The target is a STAS/SEC14 domain-containing protein from Bacteroidota: MKMYQNDHVVVAVEYHAHLLQQVWQGLPSSENYREASLVSLQLAEKHHLSRWLIDQQQLRQFNPMDLQWFTQQWLPEAIYRLPARVRIAVVLTDLNQFNKLGSDLVLRAAFDMNPAIASRYFLDTASARAWLSTPHPSP

The starting design is a 72-residue minibinder: NQDEGFLGPDLSPEEKEKIIKKIRKQLRKFFKYRKKQNGGQKKILDKLEKKLFKILDEHEKEEERRDRRRRQ

Here is the predicted structure of the unmutated complex.
């Protein structure tokens, strides 16, 4: 299940659910952020992972330069290599409203590139998993 | 956007305004610090700052629309 780990993220896969999970914490270095992102893309392409659970409850702060890299470098590759209908659940606490702006920047860019992507915010992982598990992917 | 809004459903209009104002101050401090630490990347950081303020402004407008509907 756990496929990759560094000091700031655990990346896990649930193959039967086509689910990729990221659990973030602290203040990730650019190296750790970008490596985890690239590993996640490779796993999702190889295993057809169309359901993403991005847990940011323990993330202290985003790095805007990494978001720039993500939107300019990572997203175009991901849109090309991954299934068209991807669901993305982002888990944030009430105390992370600032971090929600960083996620919004990325999710808006993703939707602009592929309107079939569905994304939604949740306050806990149980609700996120329930939404990701619905039998009909949202448009 | 089909969720319950950027700030969720359980806040009064006054509470939402206070939180958005706080986030706006956090954004200014956040980018001031990042530009100071990364002076060679000022143009990129300026563009990102403008994008994030635009997103926050759009959320503020949407929350105001939701509040007007509830008063009616």
């Amino acid at each position: 299940m756990k496929m990759y780990q560094n000091d700031h993220v655990v990346v896990a896969v649930e193959y039967h659910a086509h689910l990729l999970q990221q659990v973030w914490q602290g203040l990730p270095s650019s190296e750790n952020y970008r490596e985890a992102s690239l590993v996640s893309l490779q796993l999702a392409e190889k295993h057809h992972l169309s359901r993403w659970l991005i847990d940011q409850q323990q993330l202290r702060q985003f790095n805007p330069m990494d978001l720039q890299w993500f939107t300019q470098q990572w997203l175009p590759e991901a849109i090309y290599r991954l299934p068209a209908r991807v669901r993305i659940a982002v888990v944030l606490t009430d105390l992370n409203q600032f971090n929600k702006l960083g996620s919004d920047l990325v999710l808006r860019a993703a939707f602009d590139m592929n309107p079939a992507i569905a994304s939604r915010y949740f306050l806990d992982t149980a609700s996120a998993r329930a939404w990701l598990s619905t039998p009909h992917p949202s448009p | 956007n089909q969720d319950e809004g950027f700030l969720g459903p359980d806040l009064s209009p006054e509470e939402k305004e206070k939180i958005i104002k706080k986030i706006r101050k956090q954004l200014r401090k956040f980018f001031k610090y990042r530009k100071k630490q990364n002076g060679g990347q000022k143009k990129i950081l300026d563009k990102l700052e403008k994008k994030l303020f635009k997103i926050l402004d759009e959320h503020e407008k949407e929350e105001e629309r939701r509040d007007r509907r509830r008063r009616q």

All structures and outcomes here are computed predictions, not measurements, and real binding may differ.

Does changing the binder's leucine 27 to glycine, lysine 51 to isoleucine and glutamate 58 to valine disrupt its association with the target? Yes, predicted association is severely disrupted. In the starting design, Leu27 on the first helix rests against the target's Phe98 and Leu101. On the second helix, Lys51 lies against target Leu105 and Glu58 forms a salt bridge with target Arg108. The variant cannot be placed reliably. Lost packing, a lost charge pair and a helix loosened by glycine could all contribute. The starting design remains the parent, the best design so far, on which the next variant is built.

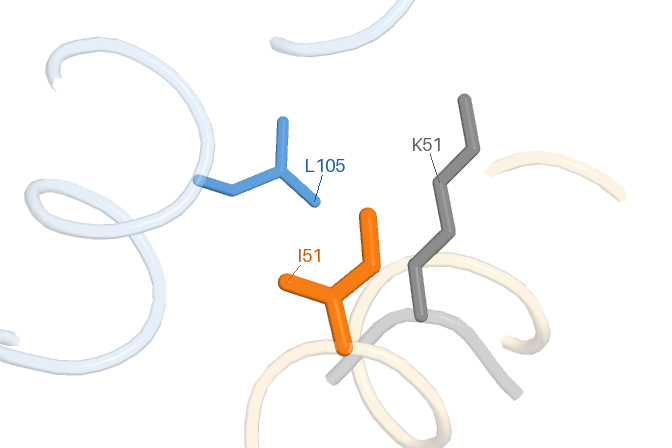
Lysine 51 to isoleucine, overlaid on the parent's pose near target Leu105, with the old side chain gray, the new one orange and target residues blue. Here and below, any dashes link polar atoms that lie close in one sampled model; the text goes by what most predictions agree on, which may be fewer bonds.

If leucine 7 were changed to phenylalanine, would binding suffer? No, it is expected to hold about steady. Leu7, in the binder's opening loop, sits against the target's Gln97. The phenylalanine only grazes target Gln97 and Lys100, while binder Ile19 gains a contact with Gln97. The larger ring seems to find no pocket to fill, and the parent is kept.

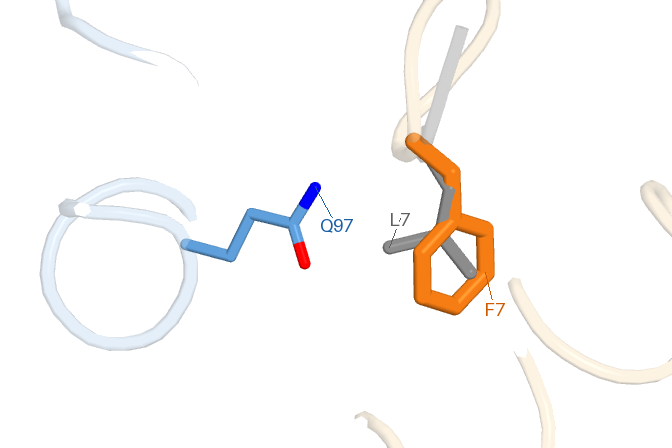
Leucine 7 to phenylalanine, beside the target's Gln97.

How is the thermodynamic favourability of binding affected by changing glutamine 26 to valine and histidine 59 to lysine? It is predicted to fall steeply. The parent's Gln26, on the first helix, lies against target Phe98, and His59, on the second, hydrogen bonds to target Asp104. No trustworthy pose emerges for the variant. Valine is short and less suited to a helix, and lysine may miss the geometry of the histidine's bond despite its complementary charge. Neither substitution can be blamed alone, and neither is kept.

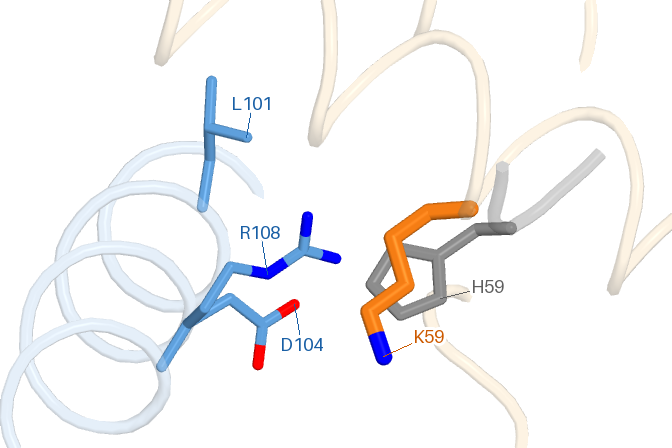
Histidine 59 to lysine, with the target's Leu101, Asp104 and Arg108.

Is isoleucine 23 to leucine a gain, a loss or a wash? A predicted gain. Ile23, on the binder's first helix, only skims the target's Gln97, Phe98 and Leu101, whereas leucine settles against Gln97 and Phe98. Elsewhere, binder Arg34 gains a hydrogen bond to the backbone of target Phe62, and binder Leu7 loses its packing against Gln97. Moving the side chain's branch one carbon outward probably fits this surface better, and it also suits a helix. This variant becomes the parent.

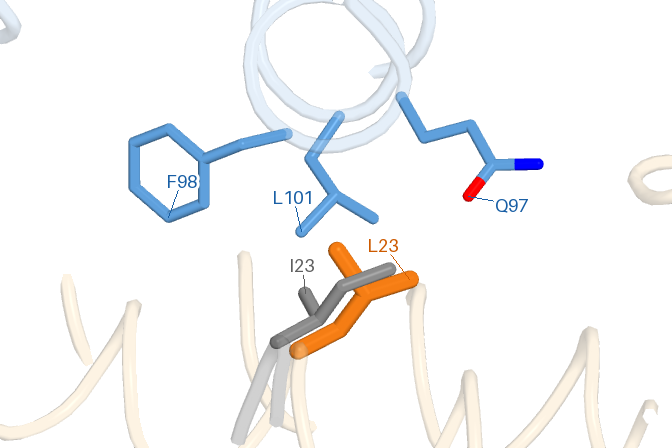
Isoleucine 23 to leucine, with the target's Gln97, Phe98 and Leu101.

Does changing phenylalanine 30 to isoleucine and leucine 52 to valine hurt or help? It hurts predicted binding badly. From the first helix, the parent's Phe30 covers the target's Gln61, Phe62, Pro64 and Phe98. From the second, Leu52 meets target Phe62, Leu101 and Leu105. Both replacements are smaller and branch near the backbone, so they may leave this largely nonpolar patch poorly filled, though there is no dependable pose to confirm it. The parent stands.

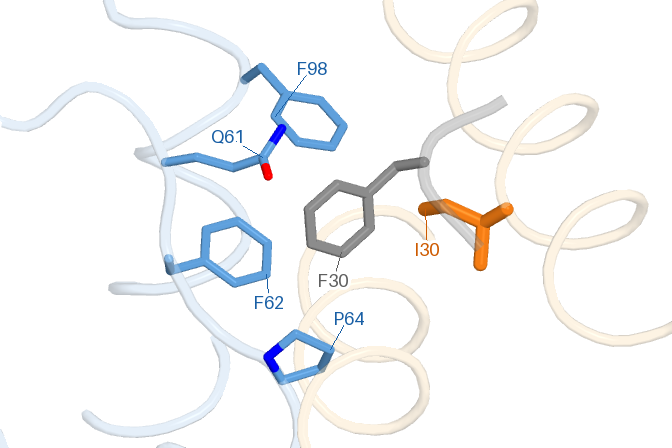
Phenylalanine 30 to isoleucine, overlaid on the parent's pose with target Gln61, Phe62, Pro64 and Phe98.

How would you describe the impact of asparagine 1 to glutamine together with phenylalanine 6 to leucine? Strongly negative, the prediction says. Position 1 of the binder's opening loop merely trades a faint touch on target Arg120 for one on Phe111. Binder Phe6 lies against the target's Lys100, Leu101 and Asp104 and makes a backbone hydrogen bond to Lys100. Leucine meets only target Gln97 and Lys100, without that bond. Losing the ring is the likelier cause, although it is not tested alone. Both substitutions are dropped.

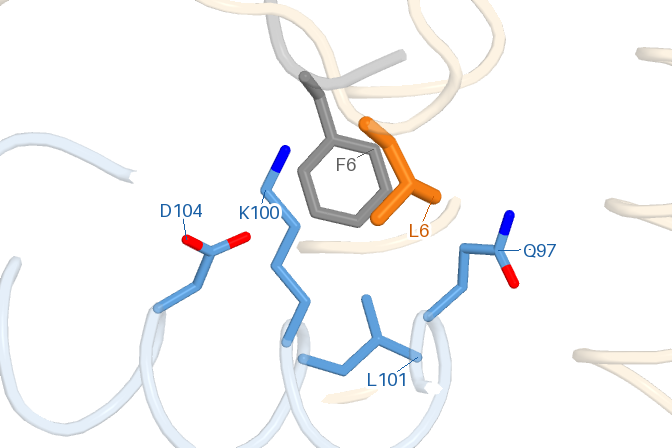
Phenylalanine 6 to leucine, with the target's Gln97, Lys100, Leu101 and Asp104.

Do isoleucine 19 to glutamine and phenylalanine 31 to tyrosine disrupt association? Yes, modelled association is greatly weakened. Both sit on the binder's first helix, where Ile19 brushes target Gln97 and Phe31 leans on target Pro64. Each substitution adds a polar group, which could be costly to bury at the interface or between the binder's helices. Without a reliable pose the cause stays open, and the parent is retained.

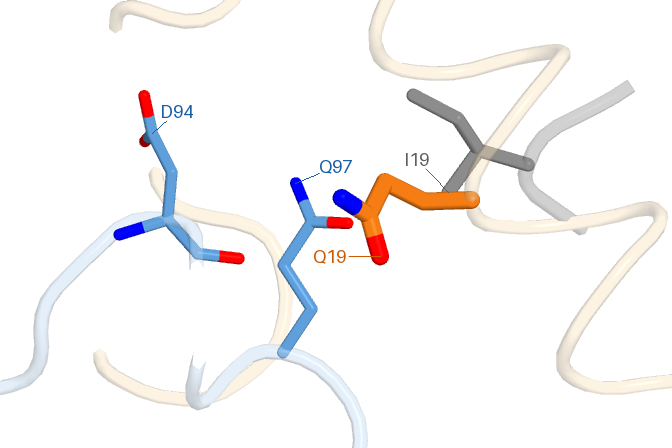
Isoleucine 19 to glutamine, overlaid on the parent's pose with target Asp94 and Gln97.

If leucine 23 were changed to alanine, arginine 34 to glutamate and histidine 59 to glutamate, would binding suffer? Yes, it is expected to suffer greatly. Binder Ala23 still reaches target Gln97 but no longer Phe98. Arg34, on the first helix, hydrogen bonds to target Gln61 and the Phe62 backbone and lies along Asn63 and Pro64, while glutamate there holds no lasting contact. Binder Glu59 forms a salt bridge with target Lys100 but sits close to the negative Asp104, which probably repels it. Binder Phe6 also shifts, losing its backbone bond to Lys100. The damage may well be shared, and nothing is carried forward.

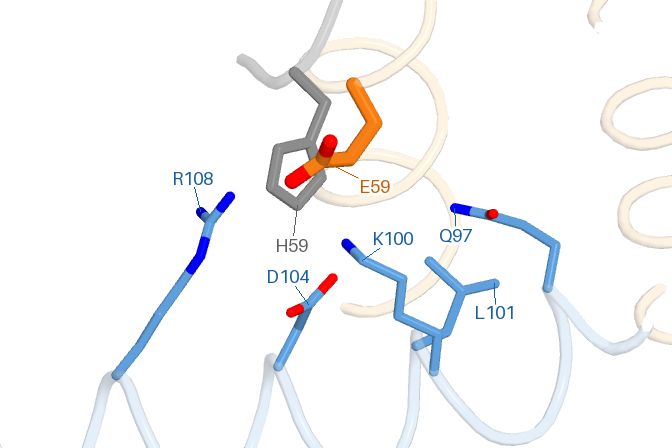
Histidine 59 to glutamate, with the target's Gln97, Lys100, Leu101, Asp104 and Arg108.

What happens to the favourability of binding with leucine 48 to valine and leucine 52 to serine? It drops sharply in the prediction. On the binder's second helix, Leu48 contacts the target's Pro64 and Gln68, one turn from where Leu52 meets the nonpolar patch. The variant finds no convincing placement. Shortening one leucine and making the other small and polar plausibly strips this helix of much of its hydrophobic face. The parent is unchanged.

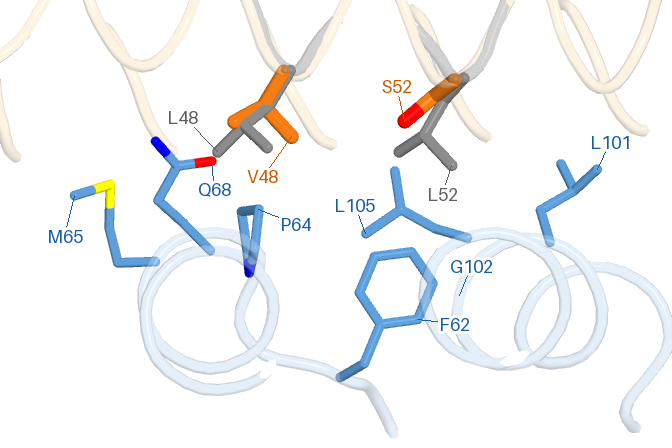
Leucine 48 to valine and leucine 52 to serine, overlaid on the parent's pose near target Phe62, Pro64, Gln68, Leu101 and Leu105.

Aspartate 3 to glutamine with glutamine 26 to arginine: gain, loss or wash? A gain, as computed. Neither residue at position 3 of the binder's loop holds a steady target contact, and Arg26 lies against target Phe98 just as glutamine does. Binder Arg34 even loses its hydrogen bond to target Gln61, so the contacts do not explain the improvement. Both substitutions make the binder more positive, which may matter. They pass together into the new parent.

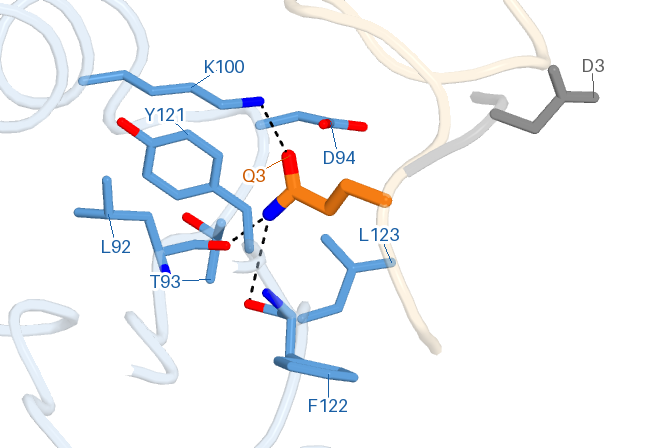
Aspartate 3 to glutamine, with the old binder overlaid on the new pose near target Asp94, Lys100, Tyr121, Phe122 and Leu123.

Would you say leucine 48 to phenylalanine with isoleucine 55 to valine hurts or helps? It hurts modelled binding. On the binder's second helix, Phe48 keeps the contacts with target Pro64 and Gln68 and adds Leu67 and Leu105. Val55 touches the same target residues as isoleucine: Asp104, Leu105 and Arg108. The contacts offer no clear reason for the loss. Perhaps the ring crowds its site or valine fills its own less well, since touching more residues need not mean a better fit. The parent stays.

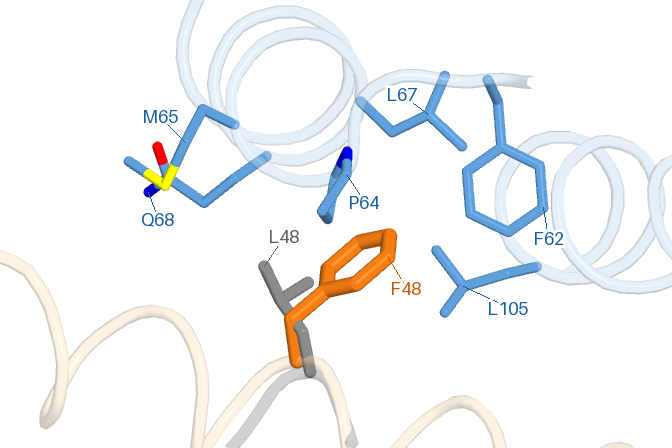
Leucine 48 to phenylalanine, near the target's Pro64, Leu67, Gln68 and Leu105.

What impact would you expect from glutamine 2 to phenylalanine, phenylalanine 30 to methionine and arginine 34 to tyrosine? A positive one, going by the prediction. In the binder's loop, Phe2 touches target Phe122 more lightly than glutamine does. Met30 keeps the contacts with target Gln61, Phe62, Pro64 and Phe98, and Tyr34 keeps those with target Asn63 and Pro64. Binder Arg26 now hydrogen bonds to target Gln61 and the backbone of Arg60, while binder Leu45 leaves Pro64. Aromatic rings often stack well on proline, which may favour tyrosine, but this variant cannot assign the credit. All three substitutions enter the parent.

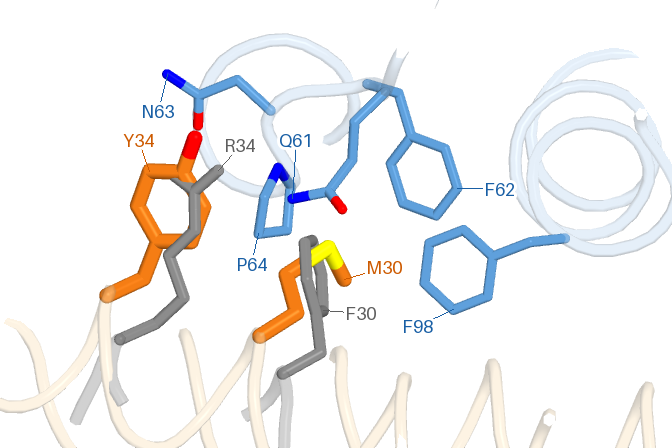
Phenylalanine 30 to methionine and arginine 34 to tyrosine, with target Gln61, Phe62, Asn63, Pro64 and Phe98.

Is association disrupted by arginine 26 to phenylalanine, methionine 30 to serine and isoleucine 44 to phenylalanine? Yes, the predicted disruption is large. Binder Phe26 lies against target Gln61 and Phe98 but cannot supply arginine's hydrogen bonds. Ser30 scarcely reaches target Gln61 and gives up the rest of methionine's patch. On the second helix, Ile44 contacts target Met65 and Gln68, whereas phenylalanine only grazes Gln68. Any of these losses could matter, and the variant is set aside.

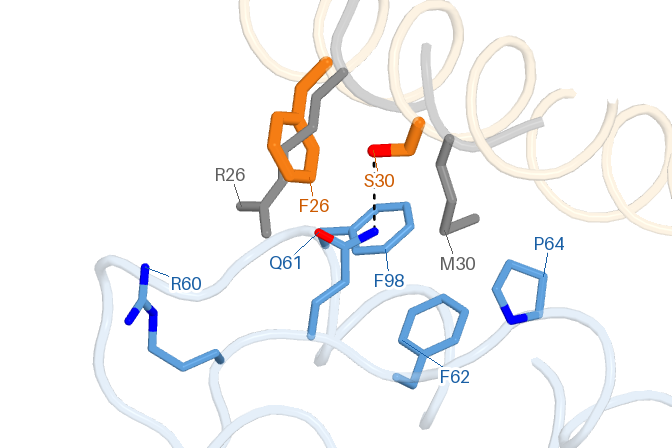
Arginine 26 to phenylalanine and methionine 30 to serine, with target Arg60, Gln61, Phe62, Pro64 and Phe98.

Would binding suffer on changing phenylalanine 2 to arginine? No, it is predicted to stay much the same. Where the binder's Phe2 just brushes target Phe122, arginine lies against both Phe122 and Arg120. That also brings two positive charges together, so repulsion may cancel the benefit of closer packing. The parent keeps Phe2.

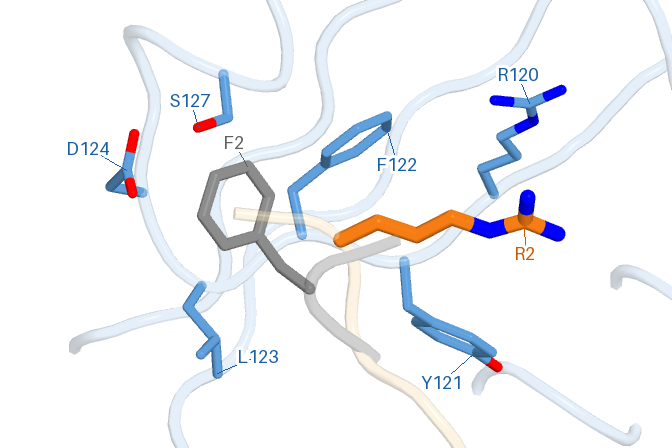
Phenylalanine 2 to arginine, near the target's Arg120, Tyr121, Phe122 and Leu123.

How does the favourability of binding respond to returning methionine 30 to phenylalanine? It is essentially unaffected in the model. Both side chains cover the target's Gln61, Phe62, Pro64 and Phe98. Binder Leu45 regains target Pro64, while binder Arg26 loses its bond to the target's Arg60 backbone and binder Leu48 leaves target Gln68. Either large nonpolar residue appears to serve, so methionine alone is unlikely to explain the earlier gain. Met30 remains in the parent.

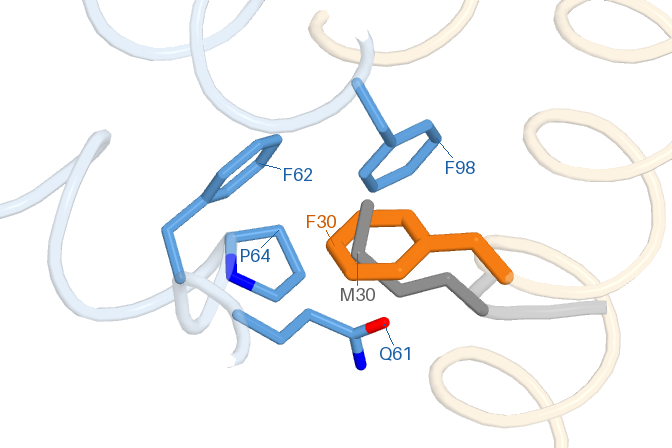
Methionine 30 to phenylalanine, with the target's Gln61, Phe62, Pro64 and Phe98.

Do phenylalanine 2 to glutamine, glutamine 3 to asparagine and methionine 30 to leucine add up to a gain, a loss or a wash? A predicted wash. Binder Gln2 only skims target Arg120, and Leu30 keeps methionine's partners. In this parent, Gln3 hydrogen bonds to target Lys100 and rests on Tyr121 and Leu123. The shorter asparagine loses these contacts, though binder Phe6 gains a backbone bond to target Gln97. The tolerance at positions 2 and 30 points indirectly to Tyr34 as the useful member of the earlier trio. The parent is kept.

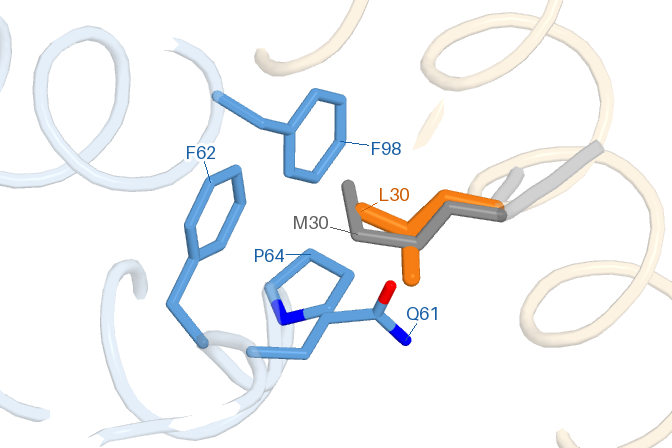
Methionine 30 to leucine, with the target's Gln61, Phe62, Pro64 and Phe98.

Do arginine 26 to glutamate, lysine 51 to arginine and leucine 52 to tyrosine hurt or help? They hurt predicted binding a great deal. Binder Glu26 stays against target Phe98 but loses the hydrogen bonds to Arg60 and Gln61. Arg51, like lysine, rests on target Leu105. Tyr52 meets target Leu101, Gly102 and Leu105, but both it and binder Met30 lose touch with target Phe62. The charge reversal and the bulky, more polar ring are both plausible causes. None of these substitutions is kept.

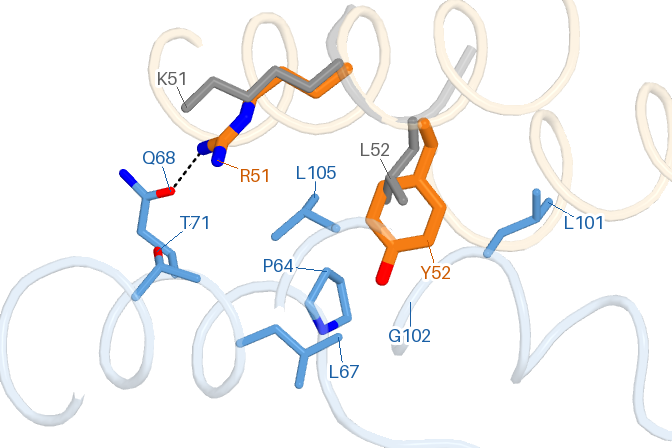
Leucine 52 to tyrosine and lysine 51 to arginine, near the target's Leu101, Gly102 and Leu105.

The best design overall carries glutamine 2 to phenylalanine, aspartate 3 to glutamine, isoleucine 23 to leucine, glutamine 26 to arginine, phenylalanine 30 to methionine and arginine 34 to tyrosine. It is predicted to bind far better than the starting design, and its interface is modelled with confidence.

Its sequence is: NFQEGFLGPDLSPEEKEKIIKKLRKRLRKMFKYYKKQNGGQKKILDKLEKKLFKILDEHEKEEERRDRRRRQ

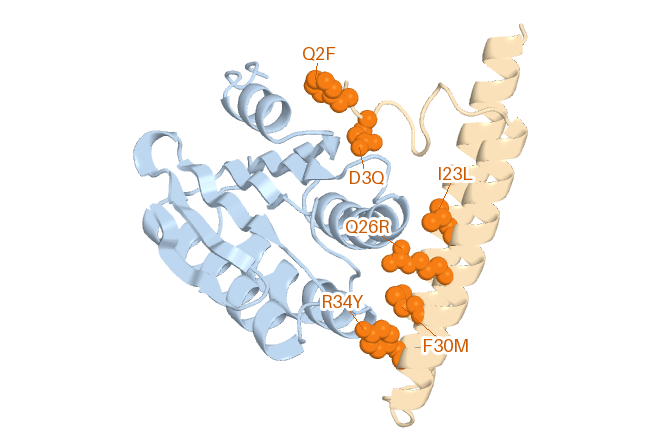
The whole final complex, with the target pale blue, the binder pale orange and side chains that differ from the start as orange spheres.

The predictions favour a binder that covers the target's Phe62, Pro64, Phe98, Leu101 and Leu105 with well-fitted nonpolar side chains. On the first helix, that means leucine at 23, the only improvement isolated by a single substitution, and methionine, phenylalanine or leucine at 30, supported by Leu27 and Phe31. On the second, it means keeping Ile44, Leu48, Leu52 and Ile55, though the evidence for these supporting residues comes from combined substitutions.

Around that core, the favoured design sets Phe6 against target Lys100 and Leu101, and Tyr34 against target Asn63 and Pro64. Its Arg26 donates hydrogen bonds to target Gln61 and the Arg60 backbone, its Glu58 pairs with target Arg108, and its His59 bonds to target Asp104. Binder positions 2, 3 and 7 appear more forgiving.

The predictions disfavour variants that put small or polar residues in the core, aromatic rings at 44, 48 or 52, leucine at 6, or glutamate at 26, 34 or 59. They favour side chains that match the shape and charge of their site over those that simply touch more of the target.